# Side-chain substitutions in a minibinder against an N-acetyltransferase

The target is an N-acetyltransferase from Actinomycetota, or possibly one domain of it: MTWPHVDPSAVPAPPRTDHFVLEPLRPEHAESDHVAWMSSIDHIRSTPGFGDGAWGPDSWPYEMSLDDNRRDLEMHWDEFQRGVAFAFTVLDPTDGDVIGCVYVDPDDGPLPEGDARGDVMVRSWTRASHAEIDGVLVDAVDRWLHDSWPVTQVRWPGRHRP

The starting design is a 73-residue minibinder: MSEELRERLRELLAERAGVTDAEIVEVGERWVVYDVSEEEAKAVKKAFPPRPRGGITQFGKKILFPEDLRLLD

Structure prediction before any mutation:
């Protein structure tokens, strides 16, 4: 099965570890999400896939109001329900606070030289205070996509993965 | 009627930012403009600068506009 034919009701259960839990990103996450990424703008811009290429220096993240962020999360949730794109919030299992986000999108845009097109394109960030779990998050998400999703090739913009 | 607002947004994109070929879709309580080039995105952000509320958001090649276009003024 290839994108965009992923049925949203068939989206595999996301990974849980001692470090994090993933859930579909929904508007009720807005307050914690806003705190997490607003405190981490420079950090996220330094994360592979966010400060270059198609995501670009003029793209999110940059300062915005909570109300604007909530409206953006409504878009992410609507895309999820329509099976167009799948955003997941990353939560600290001890207090439920947002510590990151994962975006699973169609890989149907221009392809940078040297990259291989995937069946999906994935980006993720952790908030600055949790930078040390970035590698664990990427590895868990990559395994989840390969093992559980109806896809063969996963592309991580700006990250070199086998 | 959302079709009237979509056509108004299309007109604003052309007039203010020179964007004529982008797909505009209503998603949630936003208009999403898909597949903008880097140059088009710069033009759009210049034409629709940040607001205290009702601003636009760029996520890579997509730009989110508020459903109520009066918030852009």

The site on the target comprises a loop bearing W55, D58, S59, W60 and Y62 and a largely acidic helix bearing D68, R71, D72, E74, M75, D78 and E79. The binder's third strand pairs with the backbone of that loop, while neighbouring side chains meet the helix. All structures and effects on binding described here come from computational prediction, not from experiment.

Each candidate is compared with the working design, the best so far. Residues belong to the binder unless identified as the target's.

## E29D + Q58M + F59W

Initially, E29 lies near the like-charged target E74, Q58 hydrogen-bonds to the target loop through its backbone, and F59 rests against target W55 and W60. Predicted binding is essentially unchanged, so the starting design stays. D29 forms a salt bridge with target R71 and W59 reaches target M75, H76 and Y103, gains perhaps offset by T57 losing its hydrogen bond to target D72.

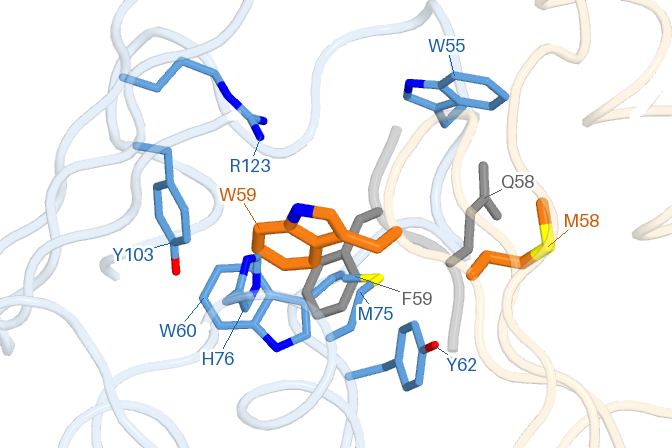
F59W and Q58M, with old side chains gray, new ones orange and target residues, including W60, Y62 and Y103, blue. In every panel, a dashed line is a polar contact in that particular model; only those that persist from model to model count as bonds in the text.

## E29A + R30Q + L64Q

Besides E29, this candidate replaces R30, which pairs with target D72, and L64, which lies against target D72 and M75. Computed binding goes down. No reliable pose emerges, although losing both a salt bridge and a hydrophobic contact is a plausible cause.

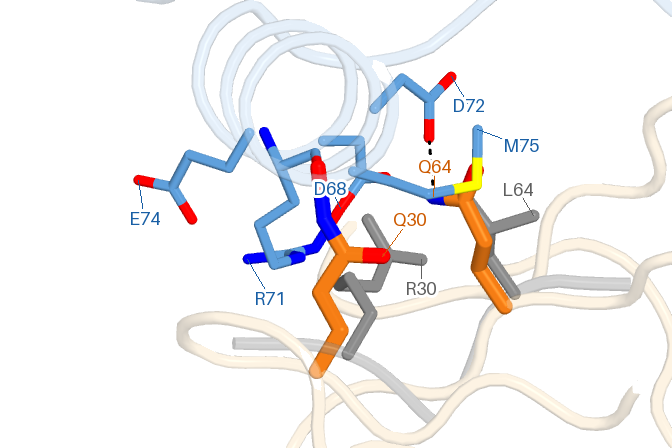
R30Q and L64Q beside target R71, D72 and M75.

## Q58M + F59W

These two third-strand residues, both touching the target loop, now change without E29D. The candidate is expected to be a weaker binder, and its placement is uncertain. Comparison with the first candidate suggests that D29 helps in this background, probably by pairing with target R71.

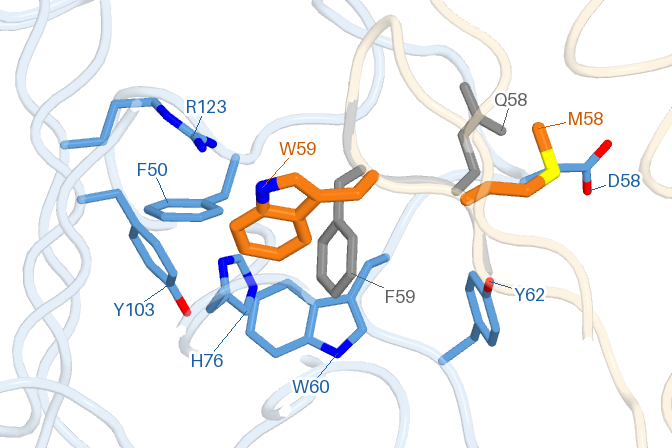
F59W and Q58M among target D58, W60, Y62, H76 and Y103.

## K45A + F59W

K45, in the second helix, hydrogen-bonds to the backbone of target D58, while F59 meets the target's tryptophans. Predicted binding is much weaker. Without a dependable pose, neither substitution can be singled out.

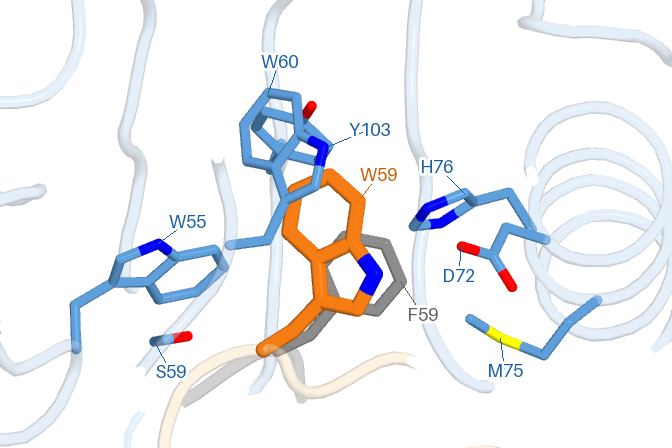
F59W, overlaid on the earlier pose, near target W55, W60 and H76.

## R30N + D35K + G55R

R30 forms a salt bridge with target D72; in the loops, D35 has no steady partner and G55 grazes target D68. Computed binding falls sharply, and the arrangement is unresolved. The lost bridge or the replacement of a flexible glycine could be responsible.

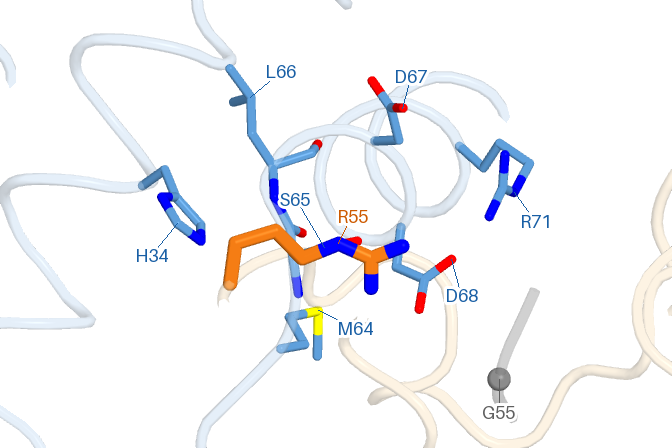
G55R, overlaid on the earlier pose, near target S65, D67 and D68.

## E38A + Q58M

E38, in the second helix, only brushes target P57, whereas Q58 lies against target S59. The pair is predicted to strengthen binding and enters the working design. M58 retains backbone bonds to target W60 and Y62 and now contacts target D58. Elsewhere, V32 and K62 meet target M75, and K61 pairs with target D108. The benefit may lie in this broader interface, though the substitutions' shares cannot be separated.

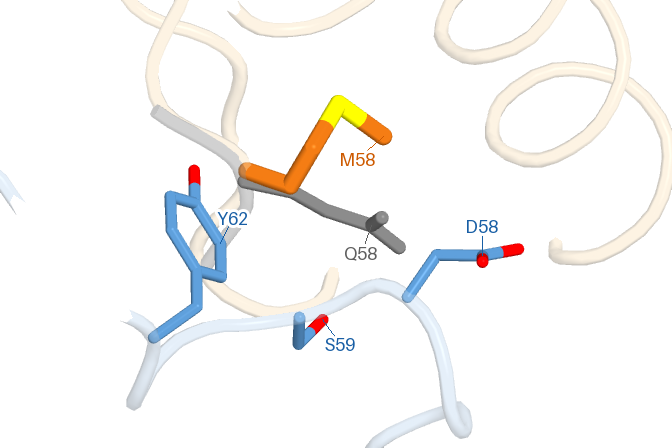
Q58M beside target D58, S59 and Y62.

## E26K + K42I + F65Y

None of these positions, in the first strand, second helix and fourth strand respectively, touches the target steadily. The substitutions are predicted to impair binding severely. No trustworthy pose results, and the contacts offer no explanation.

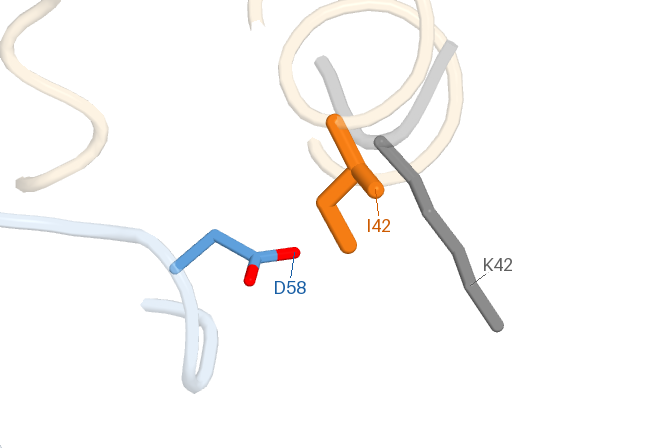
K42I, overlaid on the earlier pose, with target D58.

## K61R

Loop residue K61 forms a salt bridge with target D108. With arginine there, predicted binding is far weaker and the binder cannot be placed reliably. Since the charge is conserved, side-chain shape may matter in this background.

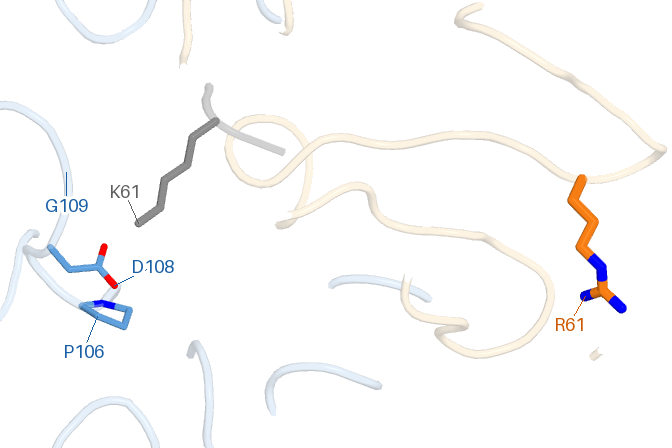
K61R, overlaid on the earlier pose, near target P106, D108 and G109.

## E29D + R53S + F59W

In the working design, E29 has no steady contact, loop residue R53 skims target D68, and F59 sits among target W55, W60, H76 and Y103. Computed binding rises greatly, and all three substitutions are kept.

D29 pairs with target R71, S53 hydrogen-bonds to target S65, and W59 adds target M75 to its aromatic neighbours. R30 also gains a bridge to target D68, while K61 loses its own. The larger ring may fill the pocket better, but its earlier showings suggest that any benefit depends on the accompanying residues.

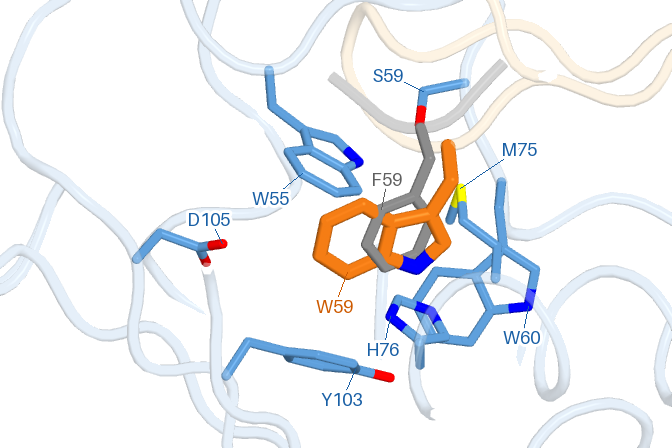
F59W among target W55, W60, M75, H76 and Y103.

## K45A

K45 now lies against target D58 and forms a salt bridge with it. The alanine candidate is expected to be a stronger binder and becomes the working design. A45 still touches target D58, suggesting that a compact fit is worth more here than a flexible ion pair.

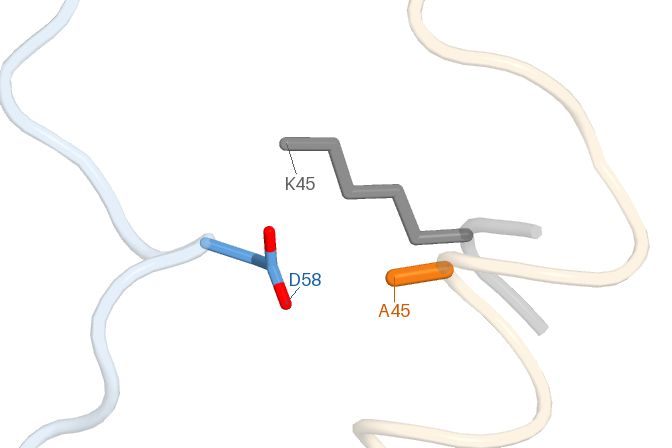
K45A beside target D58.

## V25A + R30M + T57H

First-strand V25 has no steady partner, R30 pairs with target D68, and T57 contacts target M64 and D68 while hydrogen-bonding to target D72. The combination is predicted to weaken binding. H57 bonds to target Y62 and D72, but M30 cannot form a salt bridge, a loss that may outweigh the new contacts.

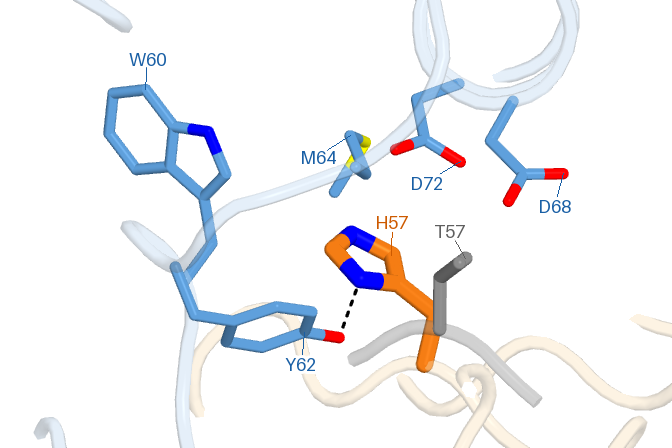
T57H among target W60, Y62, M64, D68 and D72.

## M58F

M58 rests against target D58, with its backbone bonded to target W60 and Y62. Computed binding drops steeply, leaving no credible pose. A rigid ring may fit poorly where flexible glutamine and methionine both allow the backbones to pair.

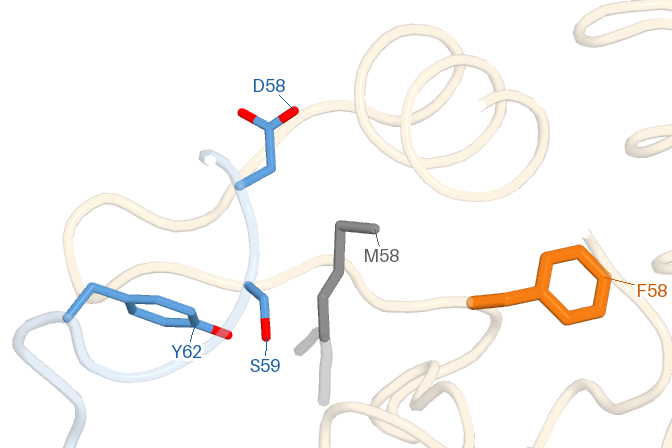
M58F, overlaid on the earlier pose, near target D58, S59 and Y62.

## T57N + G60K + L64I

T57 bonds to target D72, the backbone of G60 bonds to target S59, and L64 contacts target D72 and M75. This candidate is expected to be a much weaker binder. The pose shifts: K60 reaches target D105, but both hydrogen bonds disappear and I64 keeps only target M75. The new salt bridge apparently cannot compensate.

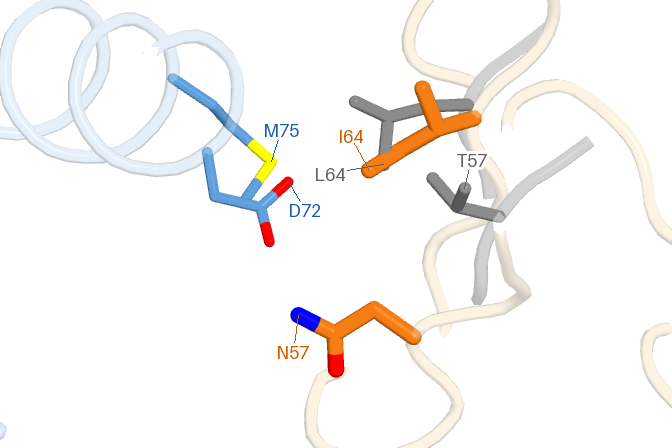
T57N and L64I near target D72 and M75, with the old binder overlaid on the new pose.

## E26Q + V32A + K61R

E26 makes no steady contact, second-strand V32 leans on target M75, and K61 now only grazes target P110. Together the substitutions are predicted to improve binding, and they are carried forward. R61 pairs with target D108, A32 largely withdraws from target M75, and P50 and P52 engage target Y62 and S65, respectively. Because K61R alone fares badly in an earlier background, its effect appears to depend on context.

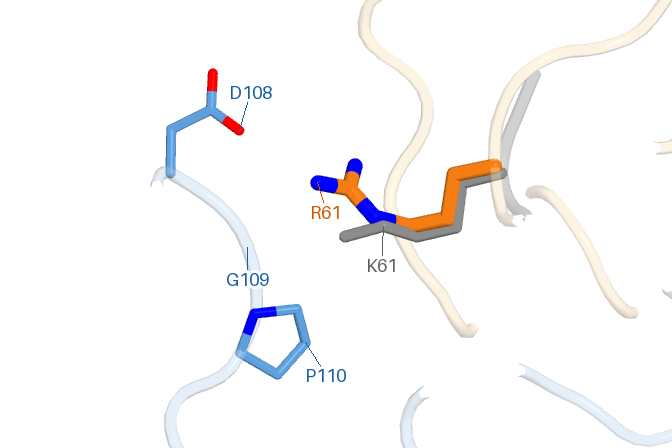
K61R beside target D108, G109 and P110.

## V27E + A32V + D35A

First-strand V27 lies against target E74 and D78, A32 scarcely reaches target M75, and D35 has no steady partner. Predicted binding is far weaker, with no reliable placement. Repulsion between E27 and the acidic helix is a likely contributor, although it is not isolated.

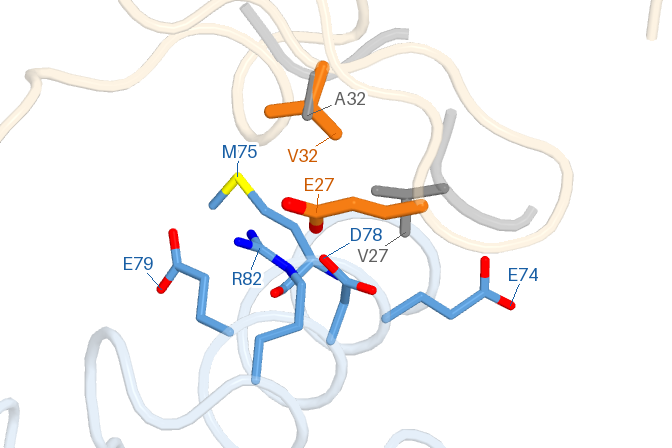
V27E and A32V, overlaid on the earlier pose, near target E74, M75 and D78.

## A45V

A45 sits against target D58. Valine is predicted to weaken binding greatly. It keeps that contact, but P50, P52 and G54 lose their interactions with target Y62, S65 and D68. Unlike small alanine or flexible lysine, a branched side chain may act as a wedge that unsettles this binder loop.

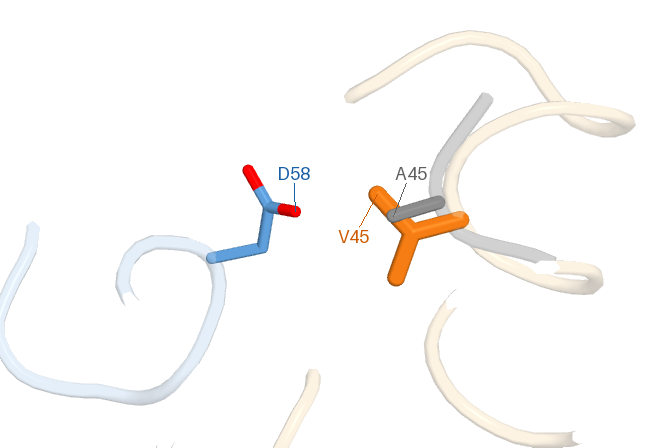
A45V beside target D58.

## V27E + G54R + T57A

V27 contacts target E74 and D78, the backbone of G54 bonds to target D68, and T57 bonds to target D72. Computed binding goes down sharply, and the pose is uncertain. Charge repulsion, reduced loop flexibility and the missing hydroxyl could each contribute.

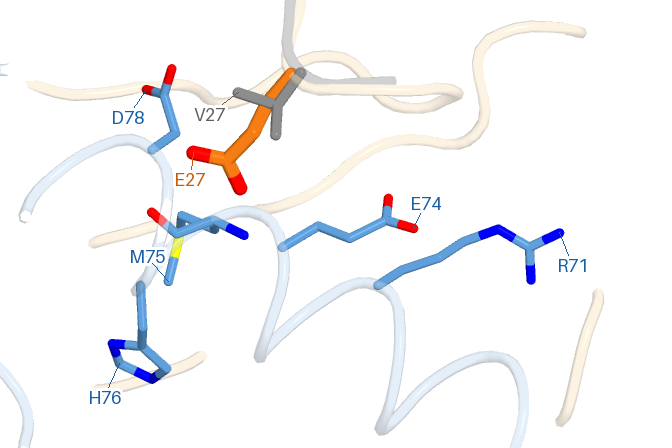
V27E, overlaid on the earlier pose, near target E74, M75 and D78.

## The final design and the target's preferences

The best design carries E26Q + E29D + V32A + E38A + K45A + R53S + Q58M + F59W + K61R: MSEELRERLRELLAERAGVTDAEIVQVGDRWAVYDVSAEEAKAVAKAFPPRPSGGITMWGRKILFPEDLRLLD

Its predicted binding is far stronger than that of the starting design, and its interface is modelled with confidence.

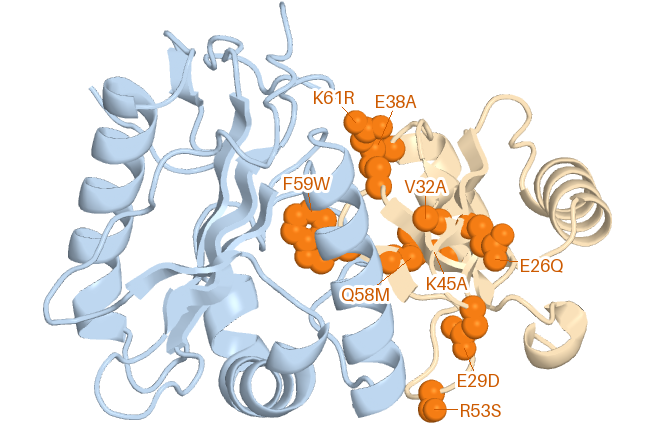
The final complex, with the target pale blue, the binder pale orange and side chains that differ from the start as orange spheres.

The predictions favor a third strand paired with the target loop. It carries threonine at 57 to bond with target D72, flexible methionine at 58 and, given suitable neighbours, tryptophan at 59 among target W55, W60, H76 and Y103. Glycines at 54 and 60 supply flanking backbone bonds, and small alanine suits position 45.

Along the target helix, they favor hydrophobic V27 and L64, a hydrogen bond from Y34 to target E79, and complementary charges: D29 for target R71, R30 for target D68, and K62 for target E79 and nearby D105. R61 reaches target D108 in the final setting, but may not transfer to others.

Single substitutions argue against branched valine at 45 and an aromatic ring at 58. Combined substitutions argue, less directly, against an acid at 27, loss of the positive charge at 30, replacement of T57 or L64, and long basic side chains in place of the loop glycines, even against so acidic a surface.